The binder covered a patch of β-strands and adjoining loops on a DUF4926 domain-containing protein from Pseudomonadota, a surface on which hydrophobic side chains lay alongside acidic ones and exposed backbone.

The target sequence was: MSSKEYKVVYSLFDVVVLIEDIPEEGLRAGMKGAIIEIYSQPVEGYEIEFCDEQGRTVSQLALSSNQFQLYK

The starting design, a minibinder of 78 residues, was: SPARDFHAAMDYFERVYLDAVGSGEPMSPEDIRDLEAALAELQEYYRENVAVLEDKQLVKILVLRSRMRHALEAAARQ

Predicted structure:
Amino acid sequence: MSSKEYKVVYSLFDVVVLIEDIPEEGLRAGMKGAIIEIYSQPVEGYEIEFCDEQGRTVSQLALSSNQFQLYK
Amino acid sequence: SPARDFHAAMDYFERVYLDAVGSGEPMSPEDIRDLEAALAELQEYYRENVAVLEDKQLVKILVLRSRMRHALEAAARQ
């Protein structure tokens, strides 16, 4: 086995959980969203949409992979 | 089971969405019709299954529905 780090590979519409609050966006740790776009430029990033229980967008923003984790 | 049915249903809805918007080109009339039909089917799927959906499944449905609506609204404004 190589000594390389193991990374989660994200795909479109994967459901993710926010790790820390982002108060300026009205987001709290534990909120769930889904990936709607994946960016490679200038660095790896993920557009994530968070919706309320009625399906209205709470926030849509680009995050880096250290700000969320896969929701199993 | 609901879990197996869910994956197959979402694969279908995601494929219709990505086929319609994934190229970055404006949607054709056929793309619009396909996406409208898929949106209606997704809403019916949600209604029929909401009592047994898990949080993860609900989030995926709601976000995909949001994306489909956004694409159709954008197309209608052109």

Helix 3 of the binder supplied most of the interface. Its K56, V59, K60, V63 and L64 covered a largely hydrophobic area around target F13, V15, A34 and Y71. Binder L62 and R65 met the target loop from E53 to G55, while S66 and R67 engaged target E49. From helix 1, E14 and Y17 rested on target F13, and L18 on target L12. Nothing was measured in the laboratory: every structure was predicted, and every outcome was judged from the computed interface.

The first candidate, V59T/H70K, was predicted to bind more weakly than the starting design, which remained the current lead. Binder V59 had nestled against target V15, K32 and G33, whereas H70 had no steady partner. The variant could not be placed reliably. A threonine hydroxyl may have been unwelcome in that nonpolar spot, but this pair alone could not assign the blame.

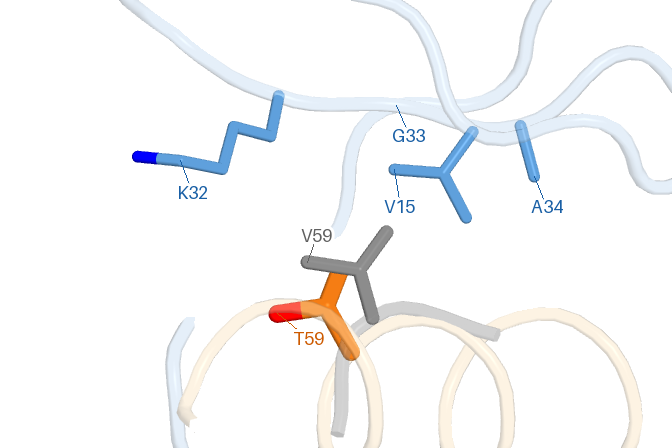
Binder V59T is overlaid on the earlier pose near target V15, K32, G33 and A34, with the old side chain gray, the new one orange and target residues blue. Here and below, any dashes link polar atoms that lie close in one sampled model; some don't hold up in repeat predictions, and the text doesn't count them.

L18Q also weakened predicted binding. The leucine had touched target L12, and with glutamine no dependable binding arrangement emerged. Trading a hydrocarbon side chain for an amide probably cost helix 1 a hydrophobic foothold.

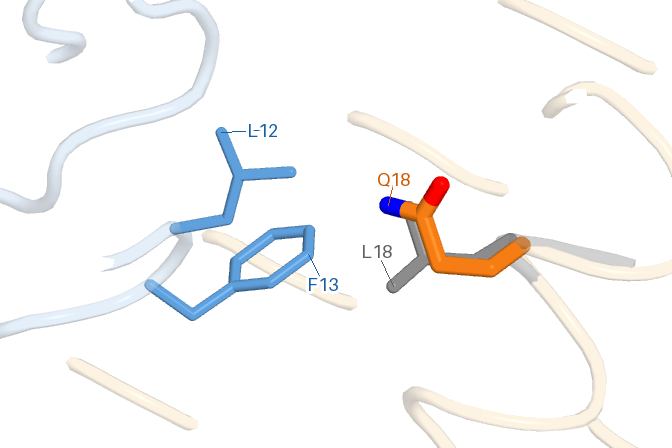
Binder L18Q is overlaid on the earlier pose beside target L12 and F13.

With E14A/K56E, predicted binding was essentially unchanged, and the pair was not kept. Alanine still touched target F13. Glutamate stayed against target V15 and Y71, although it lost the lysine's contact with K72 and its hydrogen bond to the Y71 backbone. Neither original side chain appeared indispensable.

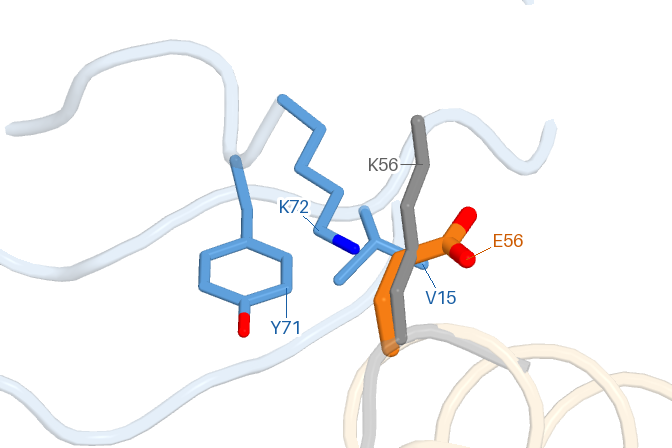
Binder K56E is shown with target V15, Y71 and K72.

The candidate carrying D55L was predicted to bind more weakly. Binder D55 had only grazed target Y71, and the variant's position on the target was uncertain, so the contacts did not explain the loss.

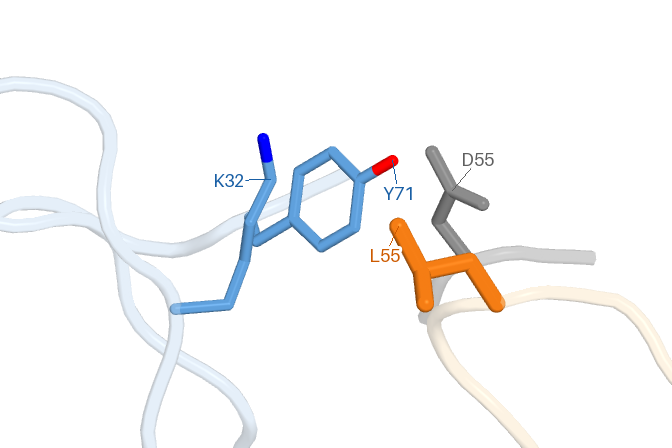
Binder D55L is shown near target K32 and Y71.

R67Q made little difference to predicted binding and was set aside. Arginine had formed a salt bridge with target E49 and a hydrogen bond with Q60 while lying across F13 and I36. Glutamine kept the I36 contact and hydrogen-bonded to E49, suggesting that this position did not require a positive charge.

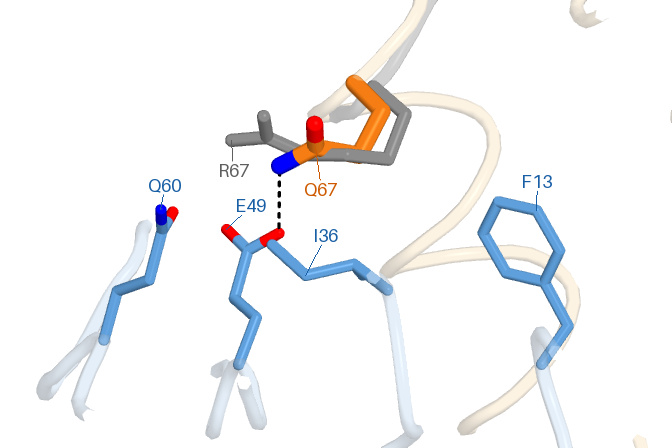
Binder R67Q is shown among target F13, I36, E49 and Q60.

K56V/R67E was predicted to bind more tightly and became the current lead. Valine gave up the hydrogen bond to the target Y71 backbone but still touched V15, Y71 and K72, a setting that plausibly suited a compact hydrophobic group. E67 remained against target F13 and I36, yet replaced the salt bridge to E49 with a nearby like charge. That would ordinarily be a cost, so valine offered the easier explanation, though the two effects were not separated.

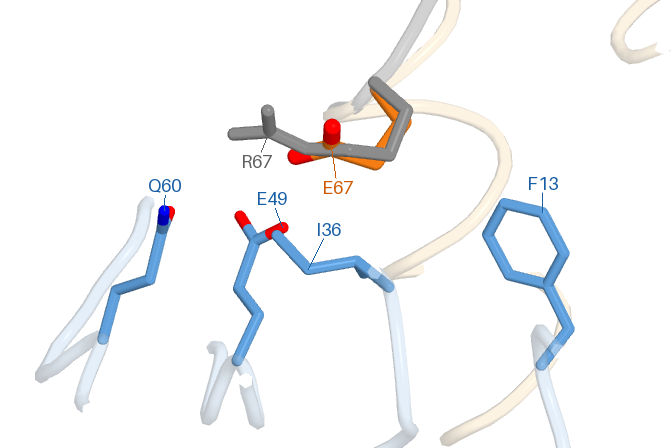
Binder R67E is shown among target F13, I36, E49 and Q60.

Made on this new lead, S66R was predicted to bind far more weakly. The small serine had hydrogen-bonded to target E49, and the arginine variant found no convincing fit. Although arginine complements glutamate in charge, it was probably too bulky for this site.

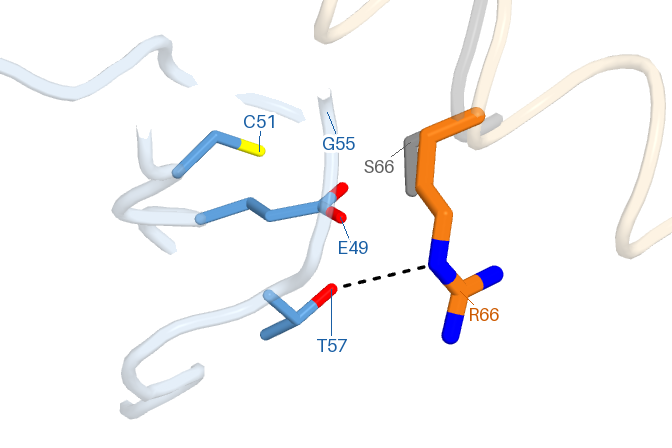
Binder S66R is shown with target E49, C51, G55 and T57.

Predicted binding fell steeply with E14R/V56K. Binder E14 had lain against target F13, and V56 against V15, Y71 and K72; the model was too uncertain to define the new contacts. Restoring lysine may have undone a benefit of valine, but the arginine beside F13 could also have been responsible.

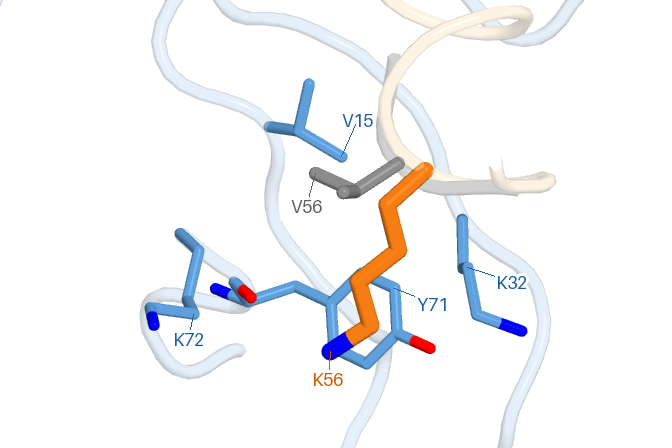
Binder V56K is overlaid on the earlier pose near target V15, K32, Y71 and K72.

L62Q was predicted to bind far more tightly, and it joined K56V/R67E in the current lead. Leucine had merely rested against target E53 and G55, whereas glutamine hydrogen-bonded to the backbone of both. Binder R69 also gained a bond to the G55 backbone, while R65 lost its bond to that of Q54. An amide can both donate and accept hydrogen bonds, which likely matched the loop's exposed peptide groups better than a hydrocarbon could.

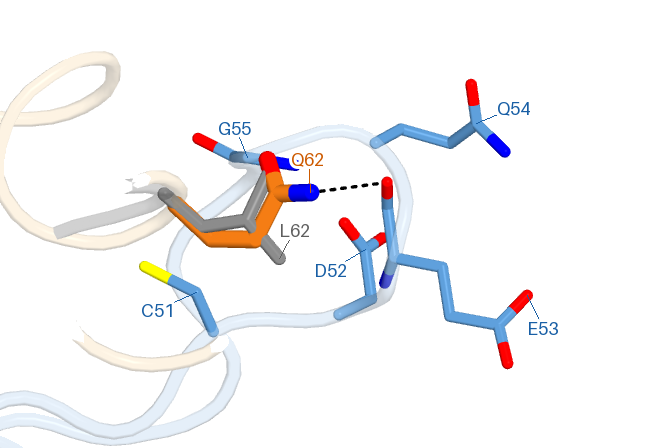
Binder L62Q is shown beside target residues C51 through G55.

S66N left predicted binding about where it was and was not adopted. Serine had bonded to target E49 and T57; asparagine kept E49 and reached the G55 backbone instead of T57. Elsewhere, binder Q62 lost both backbone bonds and K60 lost contact with target V15, while L18 gained contact with target L12. These changes may have roughly cancelled.

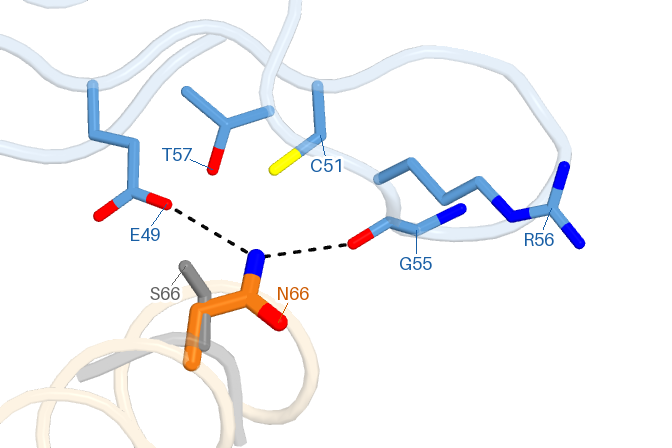
Binder S66N is shown with target E49, C51, G55, R56 and T57.

The V59M candidate was predicted to bind much more weakly. Methionine touched the same target residues as valine, namely V15, K32 and G33, so the contacts alone gave no explanation. One possibility was that its longer side chain fitted poorly where the helix lay close to the strands.

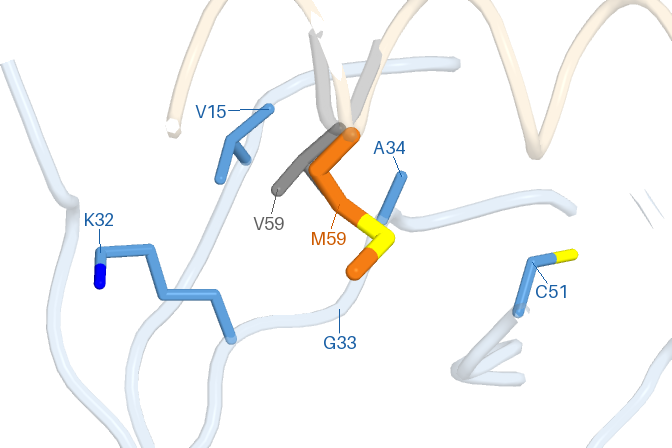
Binder V59M is shown against target V15, K32, G33, A34 and C51.

S66T/R69Q brought a large drop in predicted binding. Threonine touched target E49 but made neither of serine's hydrogen bonds. Glutamine removed a like-charge pairing with target R56, but also lost arginine's bond to the G55 backbone and found no steady partner. Binder Q62 lost its bond to target E53 and V63 its contact with C51, although L18 gained contact with L12. The thinner hydrogen-bond network was a likely cause, with neither substitution singled out.

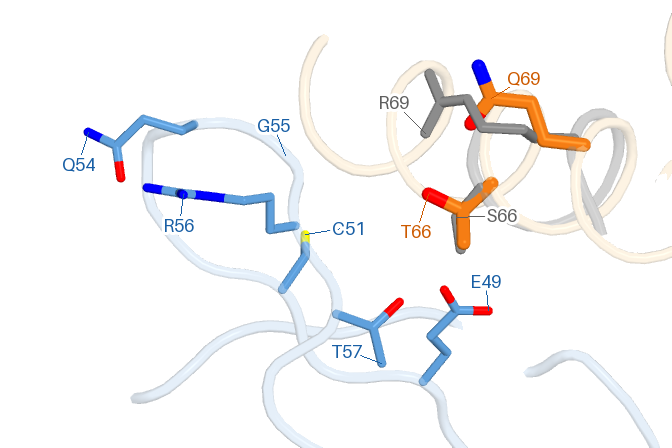
Binder S66T/R69Q is shown with target E49, C51 and Q54 through T57.

Q62V/S66Q was likewise predicted to bind far more weakly. The original residues had bonded to the backbone of target E53 and G55 and to E49 and T57, and no trustworthy complex emerged without them. Valine's side chain cannot form hydrogen bonds, and glutamine may have been too long for position 66; either could have contributed.

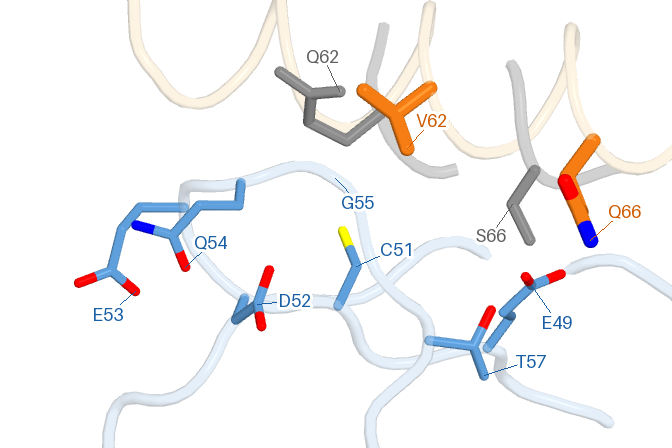
Binder Q62V/S66Q is shown with target E49, C51 through G55, and T57.

On its own, H70K was predicted to bind more tightly and was added to the current lead. By this stage histidine had a hydrogen bond to target T57. Lysine kept that partner and added a hydrogen bond to Q60 and a salt bridge with E49, probably helped by its reach and positive charge. This pointed to V59T as the liability in the first candidate, although the background had since changed.

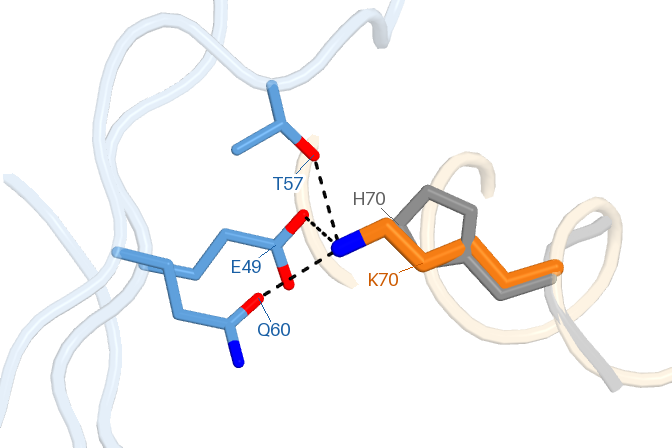
Binder H70K is shown with target E49, T57 and Q60.

V50R had no appreciable effect on predicted binding and was not carried forward. Neither valine nor arginine made lasting contact with the target from this binder loop, consistent with a position outside the interface.

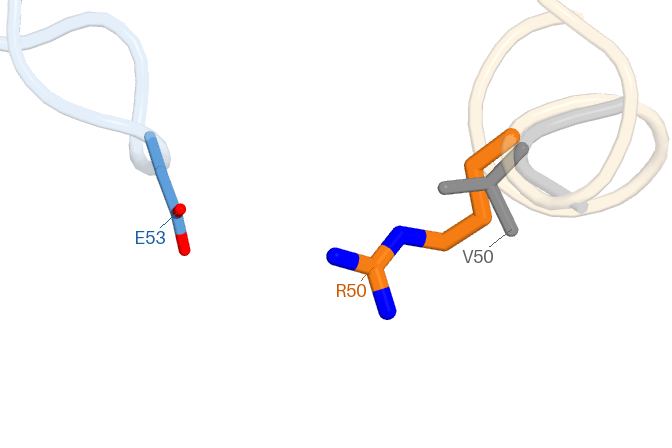
Binder V50R is shown with target E53.

With V56E, the design was predicted to bind more weakly, so valine stayed. Both side chains touched target V15 and Y71, which suggested that chemistry made the difference: a carboxylate is costly to shield from water against nonpolar groups. This agreed with the neutral result of E14A/K56E, where glutamate had replaced another charged residue.

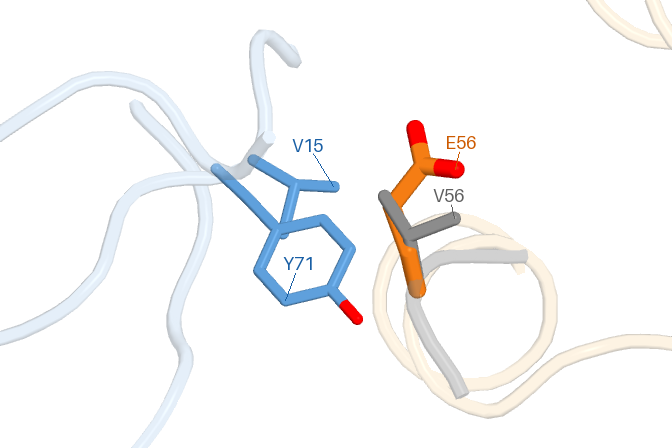
Binder V56E is shown against target V15 and Y71.

The best design overall therefore carried K56V/L62Q/R67E/H70K. It was predicted to bind far more tightly than the starting design, and its interface was modelled with confidence.

Its sequence was: SPARDFHAAMDYFERVYLDAVGSGEPMSPEDIRDLEAALAELQEYYRENVAVLEDVQLVKIQVLRSEMRKALEAAARQ

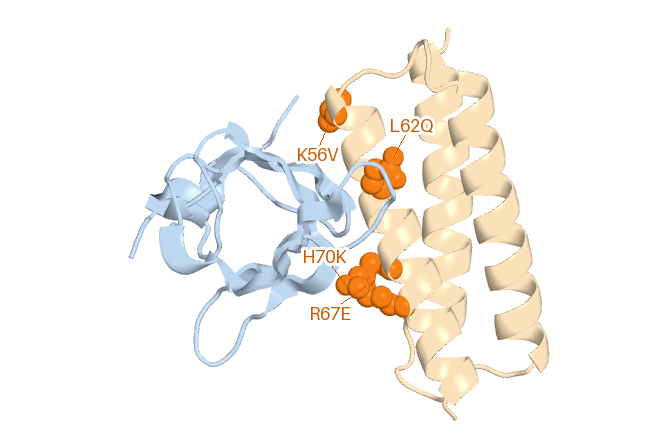
The whole final complex is shown with the target pale blue, the binder pale orange and the side chains that differ from the start as orange spheres.

Taken together, the predictions favored a helix that matched two kinds of target surface. Over the hydrophobic area formed by target F13, V15, G33, A34 and Y71, they favored compact nonpolar side chains, with valine at binder positions 56 and 59. Binder Y17, K60, V63 and L64 completed the cover of F13 but were never varied. Leucine was preferred to glutamine at position 18, although its contact with target L12 came and went.

Over the polar area, the predictions favored well-placed hydrogen bonds: glutamine at binder position 62 for the target backbone at E53 and G55, probably supported by R69; serine or asparagine at 66 for target E49; and lysine at 70 for target E49, T57 and Q60. Position 67 appeared tolerant of different charges. The changes to avoid were a charge at 56, methionine and probably threonine at 59, leucine at 55, a long side chain such as arginine at 66, and combinations that stripped hydrogen bonds from both the target loop and E49.